Fitting a helical minibinder to a hydrogenase maturation protease

This site on the hydrogenase maturation protease mixes two kinds of chemistry. Methionine, leucine and aromatic side chains lie along a largely helical surface, with acids and lysines among and around them. A binder has to cover the greasy parts without leaving the charged groups cut off from both water and a partner.

Target sequence: MGLSTKRILVFGNPLVKEDSLPPKLLPKLRKEFPELEFVEFDAAENLESEGEELAIIDSVKGIERVRIIESIDSLYESKRYSMHDFDLAITLKLLKKMSLVKRVRIFGVPAEYDEGRAFAELKALIKASLF

Starting sequence of the 68-residue minibinder: PPLSPKLERKGVEELVAFIKEFDALGKSGPDDEIAMFEEIIRILERYPGSPHFDNIINKLRKLIKRLQ

Predicted complex (target, then binder):
Amino acid sequence: MGLSTKRILVFGNPLVKEDSLPPKLLPKLRKEFPELEFVEFDAAENLESEGEELAIIDSVKGIERVRIIESIDSLYESKRYSMHDFDLAITLKLLKKMSLVKRVRIFGVPAEYDEGRAFAELKALIKASLF
Amino acid sequence: PPLSPKLERKGVEELVAFIKEFDALGKSGPDDEIAMFEEIIRILERYPGSPHFDNIINKLRKLIKRLQ
């Protein structure tokens, strides 16, 4: 249940419409959870340096509400995945294969979604995961 | 020239199939991991023109260097 890290990696590009929602939420997330460190990140950066347990917020195609993604493979097994989702998923699988990453918590945010609903739902899930 | 979406998806499917097959073999250790990464690079290099594939290739080369 609880987060084992106080550092949450936020993926997305505010300049790309379907990838813009998580970065847009950063100001509100930082105000709501001052005890957490929200760090902008992308799959090209060195995820292997972020420790063995990762907490991630990312835009996900094919989901209808903010939710915890239980399986890395689900990011690309839907026919609606984006290449961003694929890039992240492959990187995570490789790091797990090398035992550089052991646990990944992914908070998936629908790619086309109301910003207010996204924040409210994400806030609730993060609060439930604290400890 | 940019890689077509159809060919990009074909490359994705080939990569996913290879990873599943490799995982089923149960191999581990740095030599086996390097061999897997090199084969992934070879697969993706057959589909030039994808920034996404280029990023994965670059990441794999860095990981290979760390294992050596």
């Amino acid at each position: 249940m609880g987060l084992s890290t106080k550092r949450i990696l936020v993926f997305g590009n505010p300049l790309v419409k379907e990838d813009s929602l998580p970065p847009k939420l950063l100001p509100k997330l930082r105000k709501e959870f001052p005890e957490l460190e929200f760090v902008e990140f992308d799959a090209a950066e060195n995820l292997e340096s972020e420790g063995e347990e990762l907490a991630i917020i990312d835009s996900v195609k094919g989901i209808e509400r903010v939710r915890i993604i239980e399986s890395i493979d689900s990011l690309y097994e839907s026919k609606r995945y984006s290449m961003h989702d694929f890039d992240l998923a492959i990187t995570l699988k490789l790091l797990k294969k090398m035992s550089l990453v052991k646990r990944v918590r992914i908070f998936g945010v629908p790619a086309e979604y109301d910003e207010g609903r996204a924040f409210a739902e994400l806030k609730a899930l993060i609060k439930a995961s604290l400890f | 020239p940019p890689l077509s979406p159809k060919l990009e998806r074909k490359g994705v499917e080939e990569l996913v199939a290879f990873i599943k097959e490799f995982d089923a073999l149960g191999k581990s250790g740095p030599d086996d991991e390097i061999a897997m990464f090199e084969e992934i690079i070879r697969i993706l290099e057959r589909y030039p023109g994808s920034p996404h594939f280029d990023n994965i290739i670059n990441k794999l080369r860095k990981l290979i260097k760390r294992l050596q």

All structures and binding effects here came from computation, and none was measured. Each variant was built on the current lead, initially the starting design, and compared with it.

L67M changed a leucine at the end of the binder's third helix that rested against target M98. The mutation was predicted to weaken binding, and leucine stayed. No reliable bound structure emerged for this variant, so its contacts could not explain the loss.

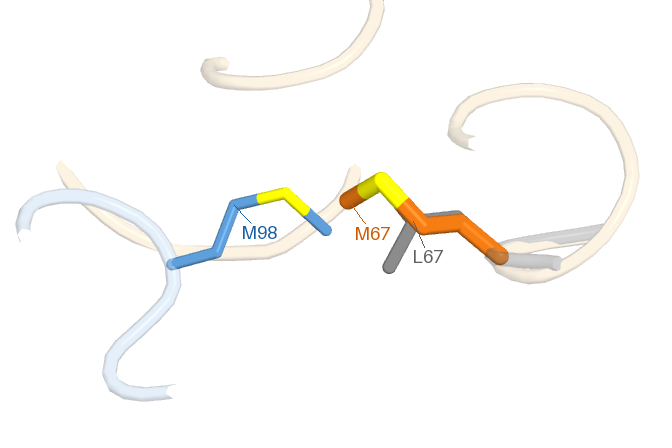
Binder mutation L67M near target M98, with the old side chain in gray, the new one in orange and the target in blue. Dashes in these pictures mark polar contacts in a single prediction; only those that persist from model to model count as bonds in the text.

K6E reversed a charge in the first helix, where the lysine had no persistent contact with the target. The variant was predicted to be on par with the current lead and was not kept. Glutamate found no lasting partner either, which probably explained the indifference, although binder K59 traded a hydrogen bond to the backbone of target E45 for polar contacts with target D87 and T91.

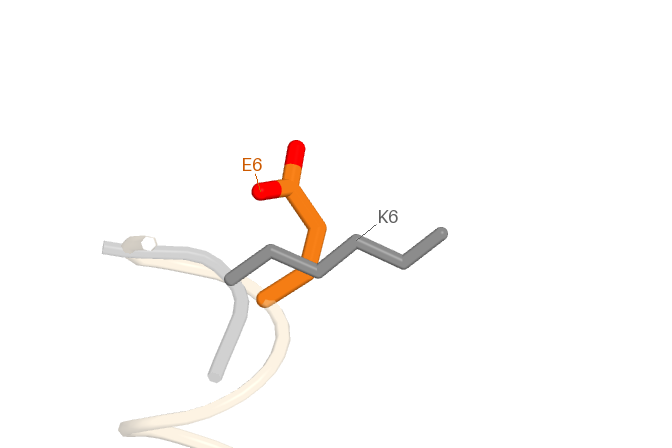
Binder mutation K6E, with no target residue close enough to be drawn.

V12A trimmed a first-helix valine that sat against target Y81, M83 and F86. The computed verdict was a large gain, and this became the current lead. Alanine still touched target M83 and F86 but no longer Y81. Elsewhere, binder R9 gained a hydrogen bond to the backbone of target Y81, binder H52 and N55 reached target D87 and A44 respectively, and binder D23 lost its salt bridge to target K97. The smaller side chain probably let the helices settle closer to the target.

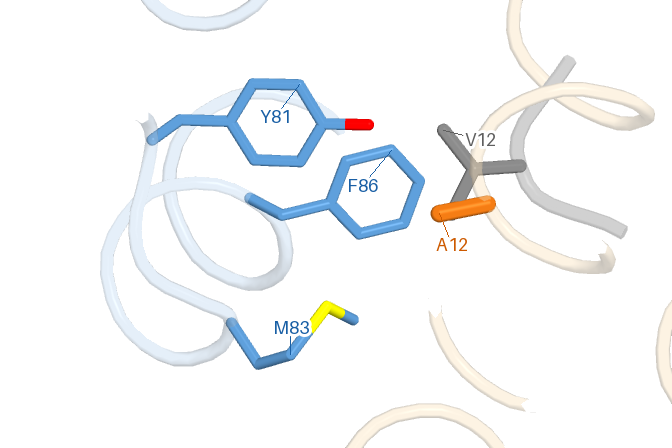
Binder mutation V12A with target Y81, M83 and F86.

I56P replaced a third-helix isoleucine that contacted target F86, D87 and I90. It greatly weakened predicted binding and was discarded. Proline only grazed target D87, leaving the hydrophobic contacts unmade. Lacking an amide hydrogen, it may also have disturbed the helix.

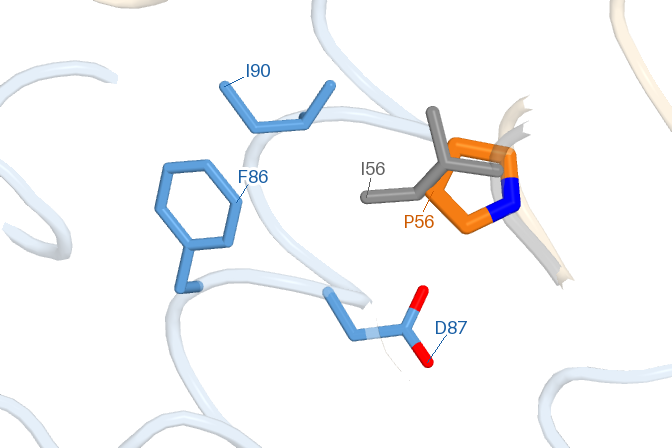
Binder mutation I56P with target F86, D87 and I90.

K62R exchanged a third-helix lysine that only brushed target N46. The variant was predicted to be a better binder than the current lead and took its place. Arginine hydrogen-bonded to target N46 and formed a salt bridge with target E48, presumably because its long side chain and broad guanidinium group could serve both. Salt bridges also appeared from binder D23 to target K97 and from binder K59 to target D87.

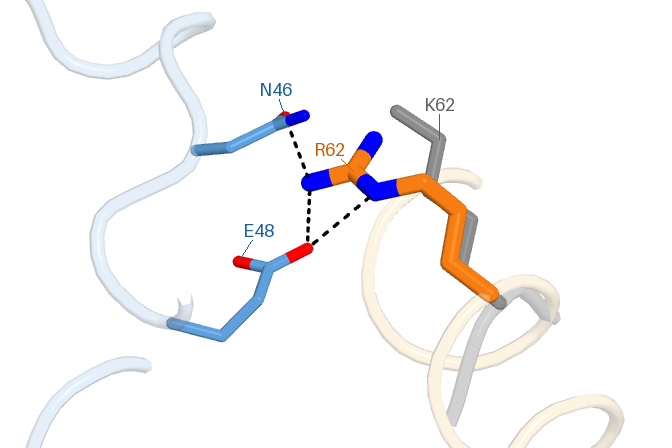
Binder mutation K62R with target N46 and E48.

E33K reversed the charge of a second-helix glutamate lying against target M98. The calculation returned a gain, and the mutation was carried forward. Lysine lay along target K97 and hydrogen-bonded to its backbone, while binder F22 lost contact with that residue. An amine can donate to a backbone carbonyl where a carboxylate cannot, though removing the acid may have mattered as much as adding the bond.

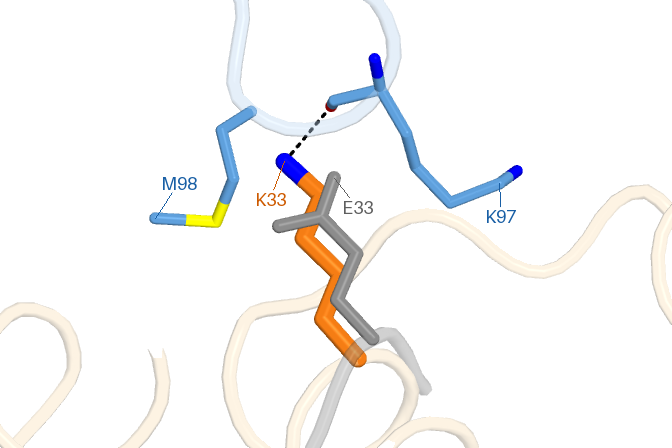
Binder mutation E33K with target K97 and M98.

L67H returned to the leucine that leaned on target M98. Modelled binding weakened, and the current lead stood. Histidine made only glancing contact with the methionine, suggesting that a flat, polar ring fitted there less well than a branched aliphatic group.

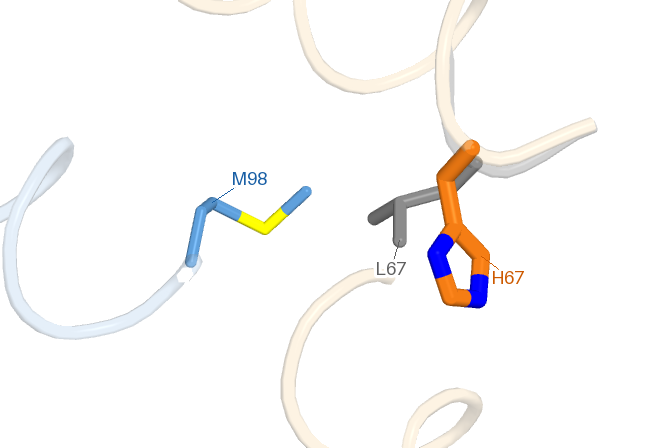
Binder mutation L67H with target M98.

H52Y enlarged a third-helix residue that touched target M83. This variant was expected to bind about as well as the current lead, so histidine remained. Tyrosine spread across target M83, H84 and D87. The wider contact brought no evident benefit, perhaps because covering polar groups cost as much as it returned.

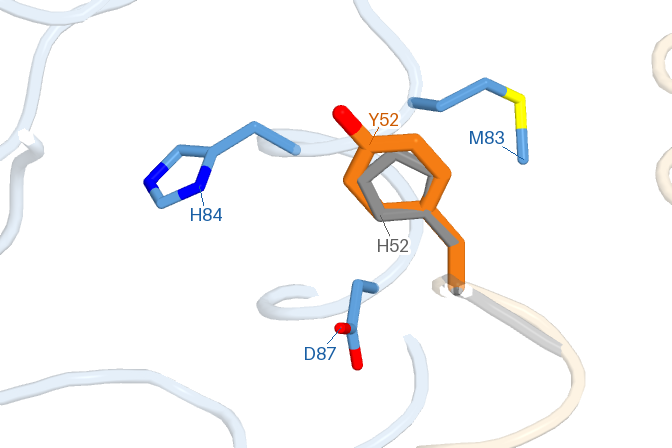
Binder mutation H52Y with target M83, H84 and D87.

L15W put an indole in place of a first-helix leucine nestled against target F86 and I90. The predicted result was a large loss, and leucine was retained. Tryptophan touched the same residues, but binder I56 came away from target I90, binder N55 lost a hydrogen bond to target D87, and binder K33 no longer lay along target K97. The extra bulk seemed to prop the interface open.

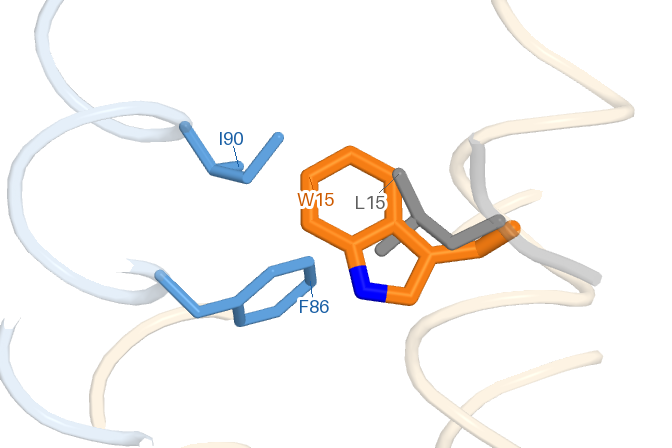
Binder mutation L15W with target F86 and I90.

K33L removed the lysine that lay against target K97 and bonded to its backbone. It left predicted binding essentially unchanged and was not adopted. Leucine kept the side-by-side contact without the hydrogen bond, while binder D23, L63 and R66 gained contacts with target K93, L94 and M98 respectively. Either these compensated, or the earlier gain at this position had come mostly from losing glutamate.

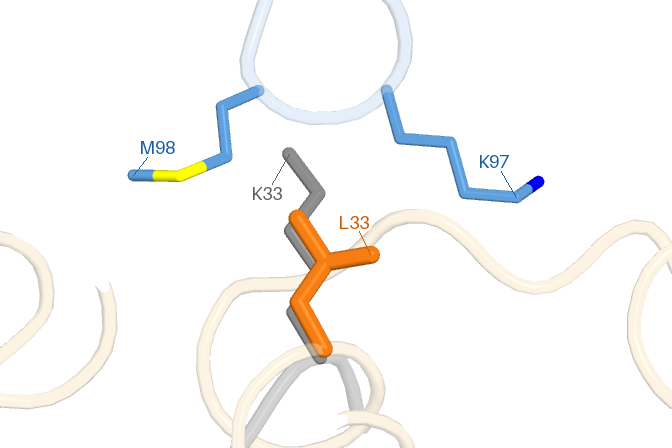
Binder mutation K33L with target K97 and M98.

I56V and K59Q came together in the third helix. The isoleucine had touched target F86, D87 and I90, while the lysine had formed a salt bridge with target D87 and hydrogen bonds to target T91 and the A43 backbone. The pair made a poorer predicted binder than the current lead and was dropped. Valine reached only target I90, and glutamine rested on target T91 and hydrogen-bonded to target E48. This variant alone could not apportion the loss between the mutations.

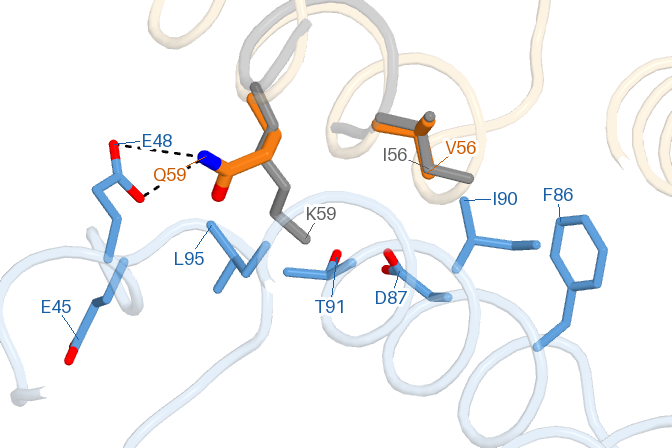
Binder mutations I56V and K59Q with target residues including E48, F86, D87, I90 and T91.

I56V alone shortened that same isoleucine beside target F86, D87 and I90. The computed verdict was a loss, and isoleucine stayed. Valine again held only target I90, and, as in the double mutant, binder K33 lost its packing against target K97. Removing one methylene was enough to do harm, probably because the side chain fell short of target F86.

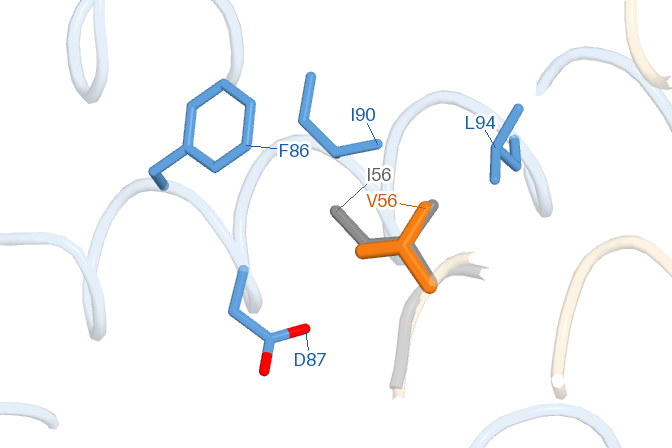
Binder mutation I56V with target F86, D87, I90 and L94.

L60W enlarged a third-helix leucine that met target L94. It sharply weakened modelled binding and was rejected. Tryptophan spanned target I90, T91 and L94, and some new contacts formed elsewhere, but binder N55 lost its hydrogen bond to target D87 and binder R66 left target L100. The contacts did not readily explain so large a drop, though the ring may have strained the packing around it.

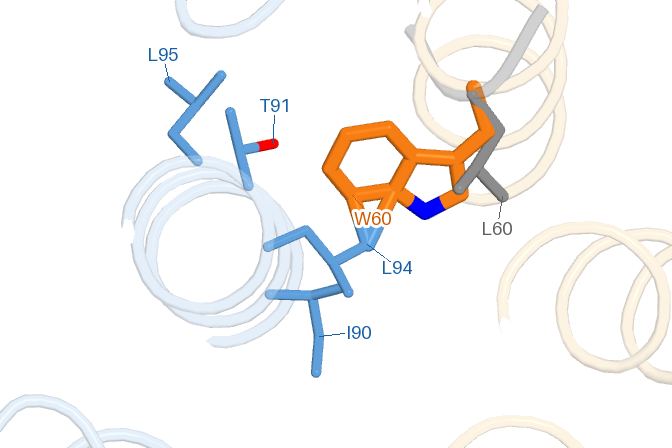
Binder mutation L60W with target I90, T91, L94 and L95.

V16W replaced a first-helix valine in contact with target Y76 and F86. The variant was predicted to bind less well than the current lead and was set aside. Tryptophan kept target Y76 and reached D73, I90 and K93, but gave up F86, and binder N55 again lost its bond to target D87. The indole was probably too large for the space beside the phenylalanine and turned toward more polar neighbours.

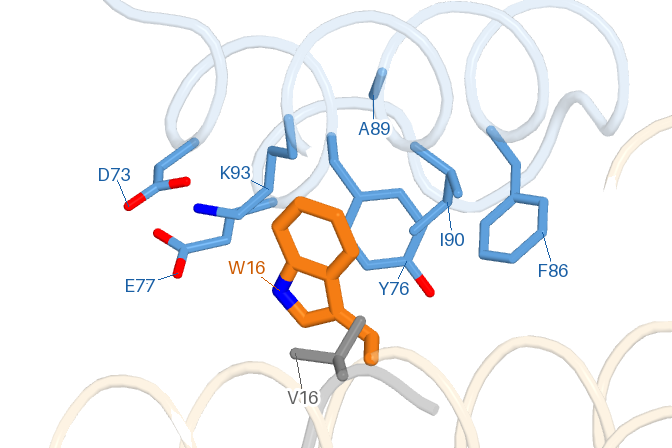
Binder mutation V16W with target residues including D73, Y76, F86, I90 and K93.

D23E lengthened the first-helix acid that paired with target K97. The prediction came out neutral, and aspartate was kept. Glutamate paired with target K93 instead, apparently exchanging one salt bridge for another of similar worth.

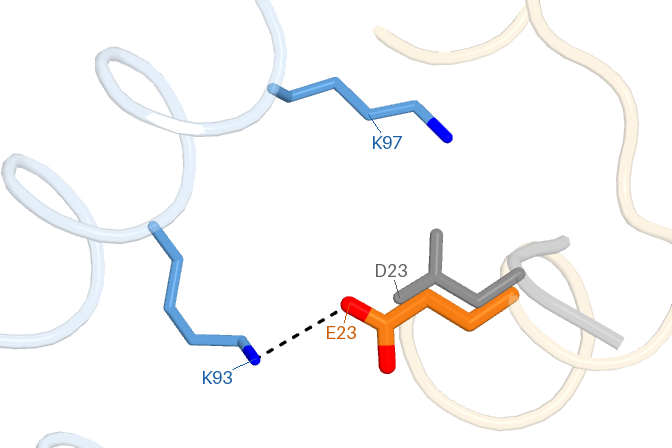
Binder mutation D23E with target K93 and K97.

H52S removed the imidazole that rested on target M83. Computed binding stayed about the same, and the current lead was unchanged. Serine still touched the methionine, and binder L63 picked up target L94. With serine, histidine and tyrosine faring alike, side-chain size seemed to matter little here.

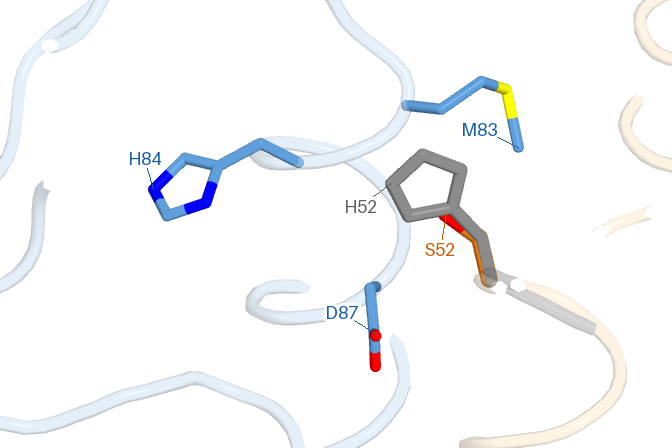
Binder mutation H52S with target M83, H84 and D87.

V16I and K59L were made together. The valine had lain against target Y76 and F86, and the lysine had made polar contacts with target D87, T91 and the A43 backbone. The variant was predicted to bind better than the current lead, and both mutations were kept. Isoleucine retained the valine's partners and added target Y81, while leucine gave up the polar bonds and settled against target T91 and L94. Binder E13 also gained packing and a hydrogen bond with target Y81, and binder R9 bonded to the backbone of target K79. Better nonpolar fit may have outweighed the lost salt bridge, but neither mutation was tested alone, so the credit belonged to the pair.

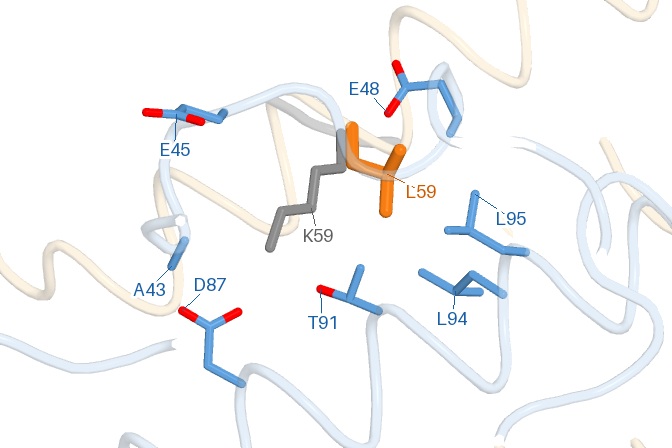
Binder mutation K59L with target residues including A43, D87, T91 and L94.

That variant was the best overall. It carried V12A, V16I, E33K, K59L and K62R, had a confidently modelled interface, and was predicted to bind far better than the starting design.

Final sequence: PPLSPKLERKGAEELIAFIKEFDALGKSGPDDKIAMFEEIIRILERYPGSPHFDNIINLLRRLIKRLQ

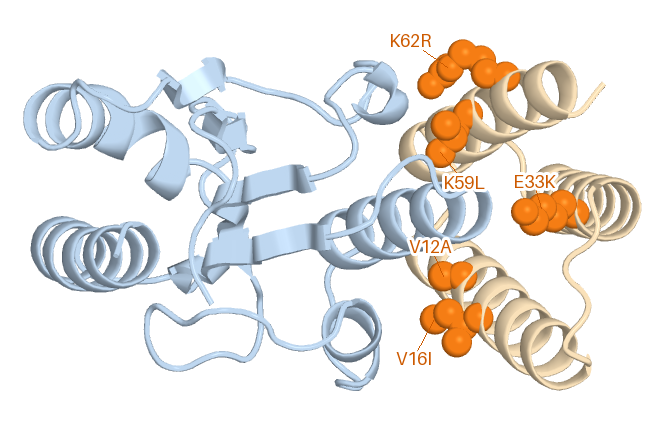
The final complex, with the target in pale blue, the binder in pale orange and the side chains that differ from the start as orange spheres.

Taken together, the predictions favored closely fitted aliphatic side chains over the hydrophobic strip formed by target M83, F86, I90, L94 and M98. On the binder, that meant a small alanine at 12, leucines at 15 and 60, and the full reach of isoleucine at 56, with leucine at 67 preferred to methionine or histidine. Isoleucine at 16 and leucine at 59 were favored as a pair. Binder F37 and F53 also covered this strip but were never varied.

Around the edge, the models preferred arginine to lysine at binder position 62, facing target N46 and E48, and lysine or leucine to glutamate at binder position 33, beside target K97. Binder positions 6, 23 and 52 tolerated the substitutions tried. The predictions argued against tryptophan at binder positions 15, 16 and 60, and against valine or, above all, proline at 56. Touching more of the target was no assurance of better predicted binding, and they favored side chains sized to the space available.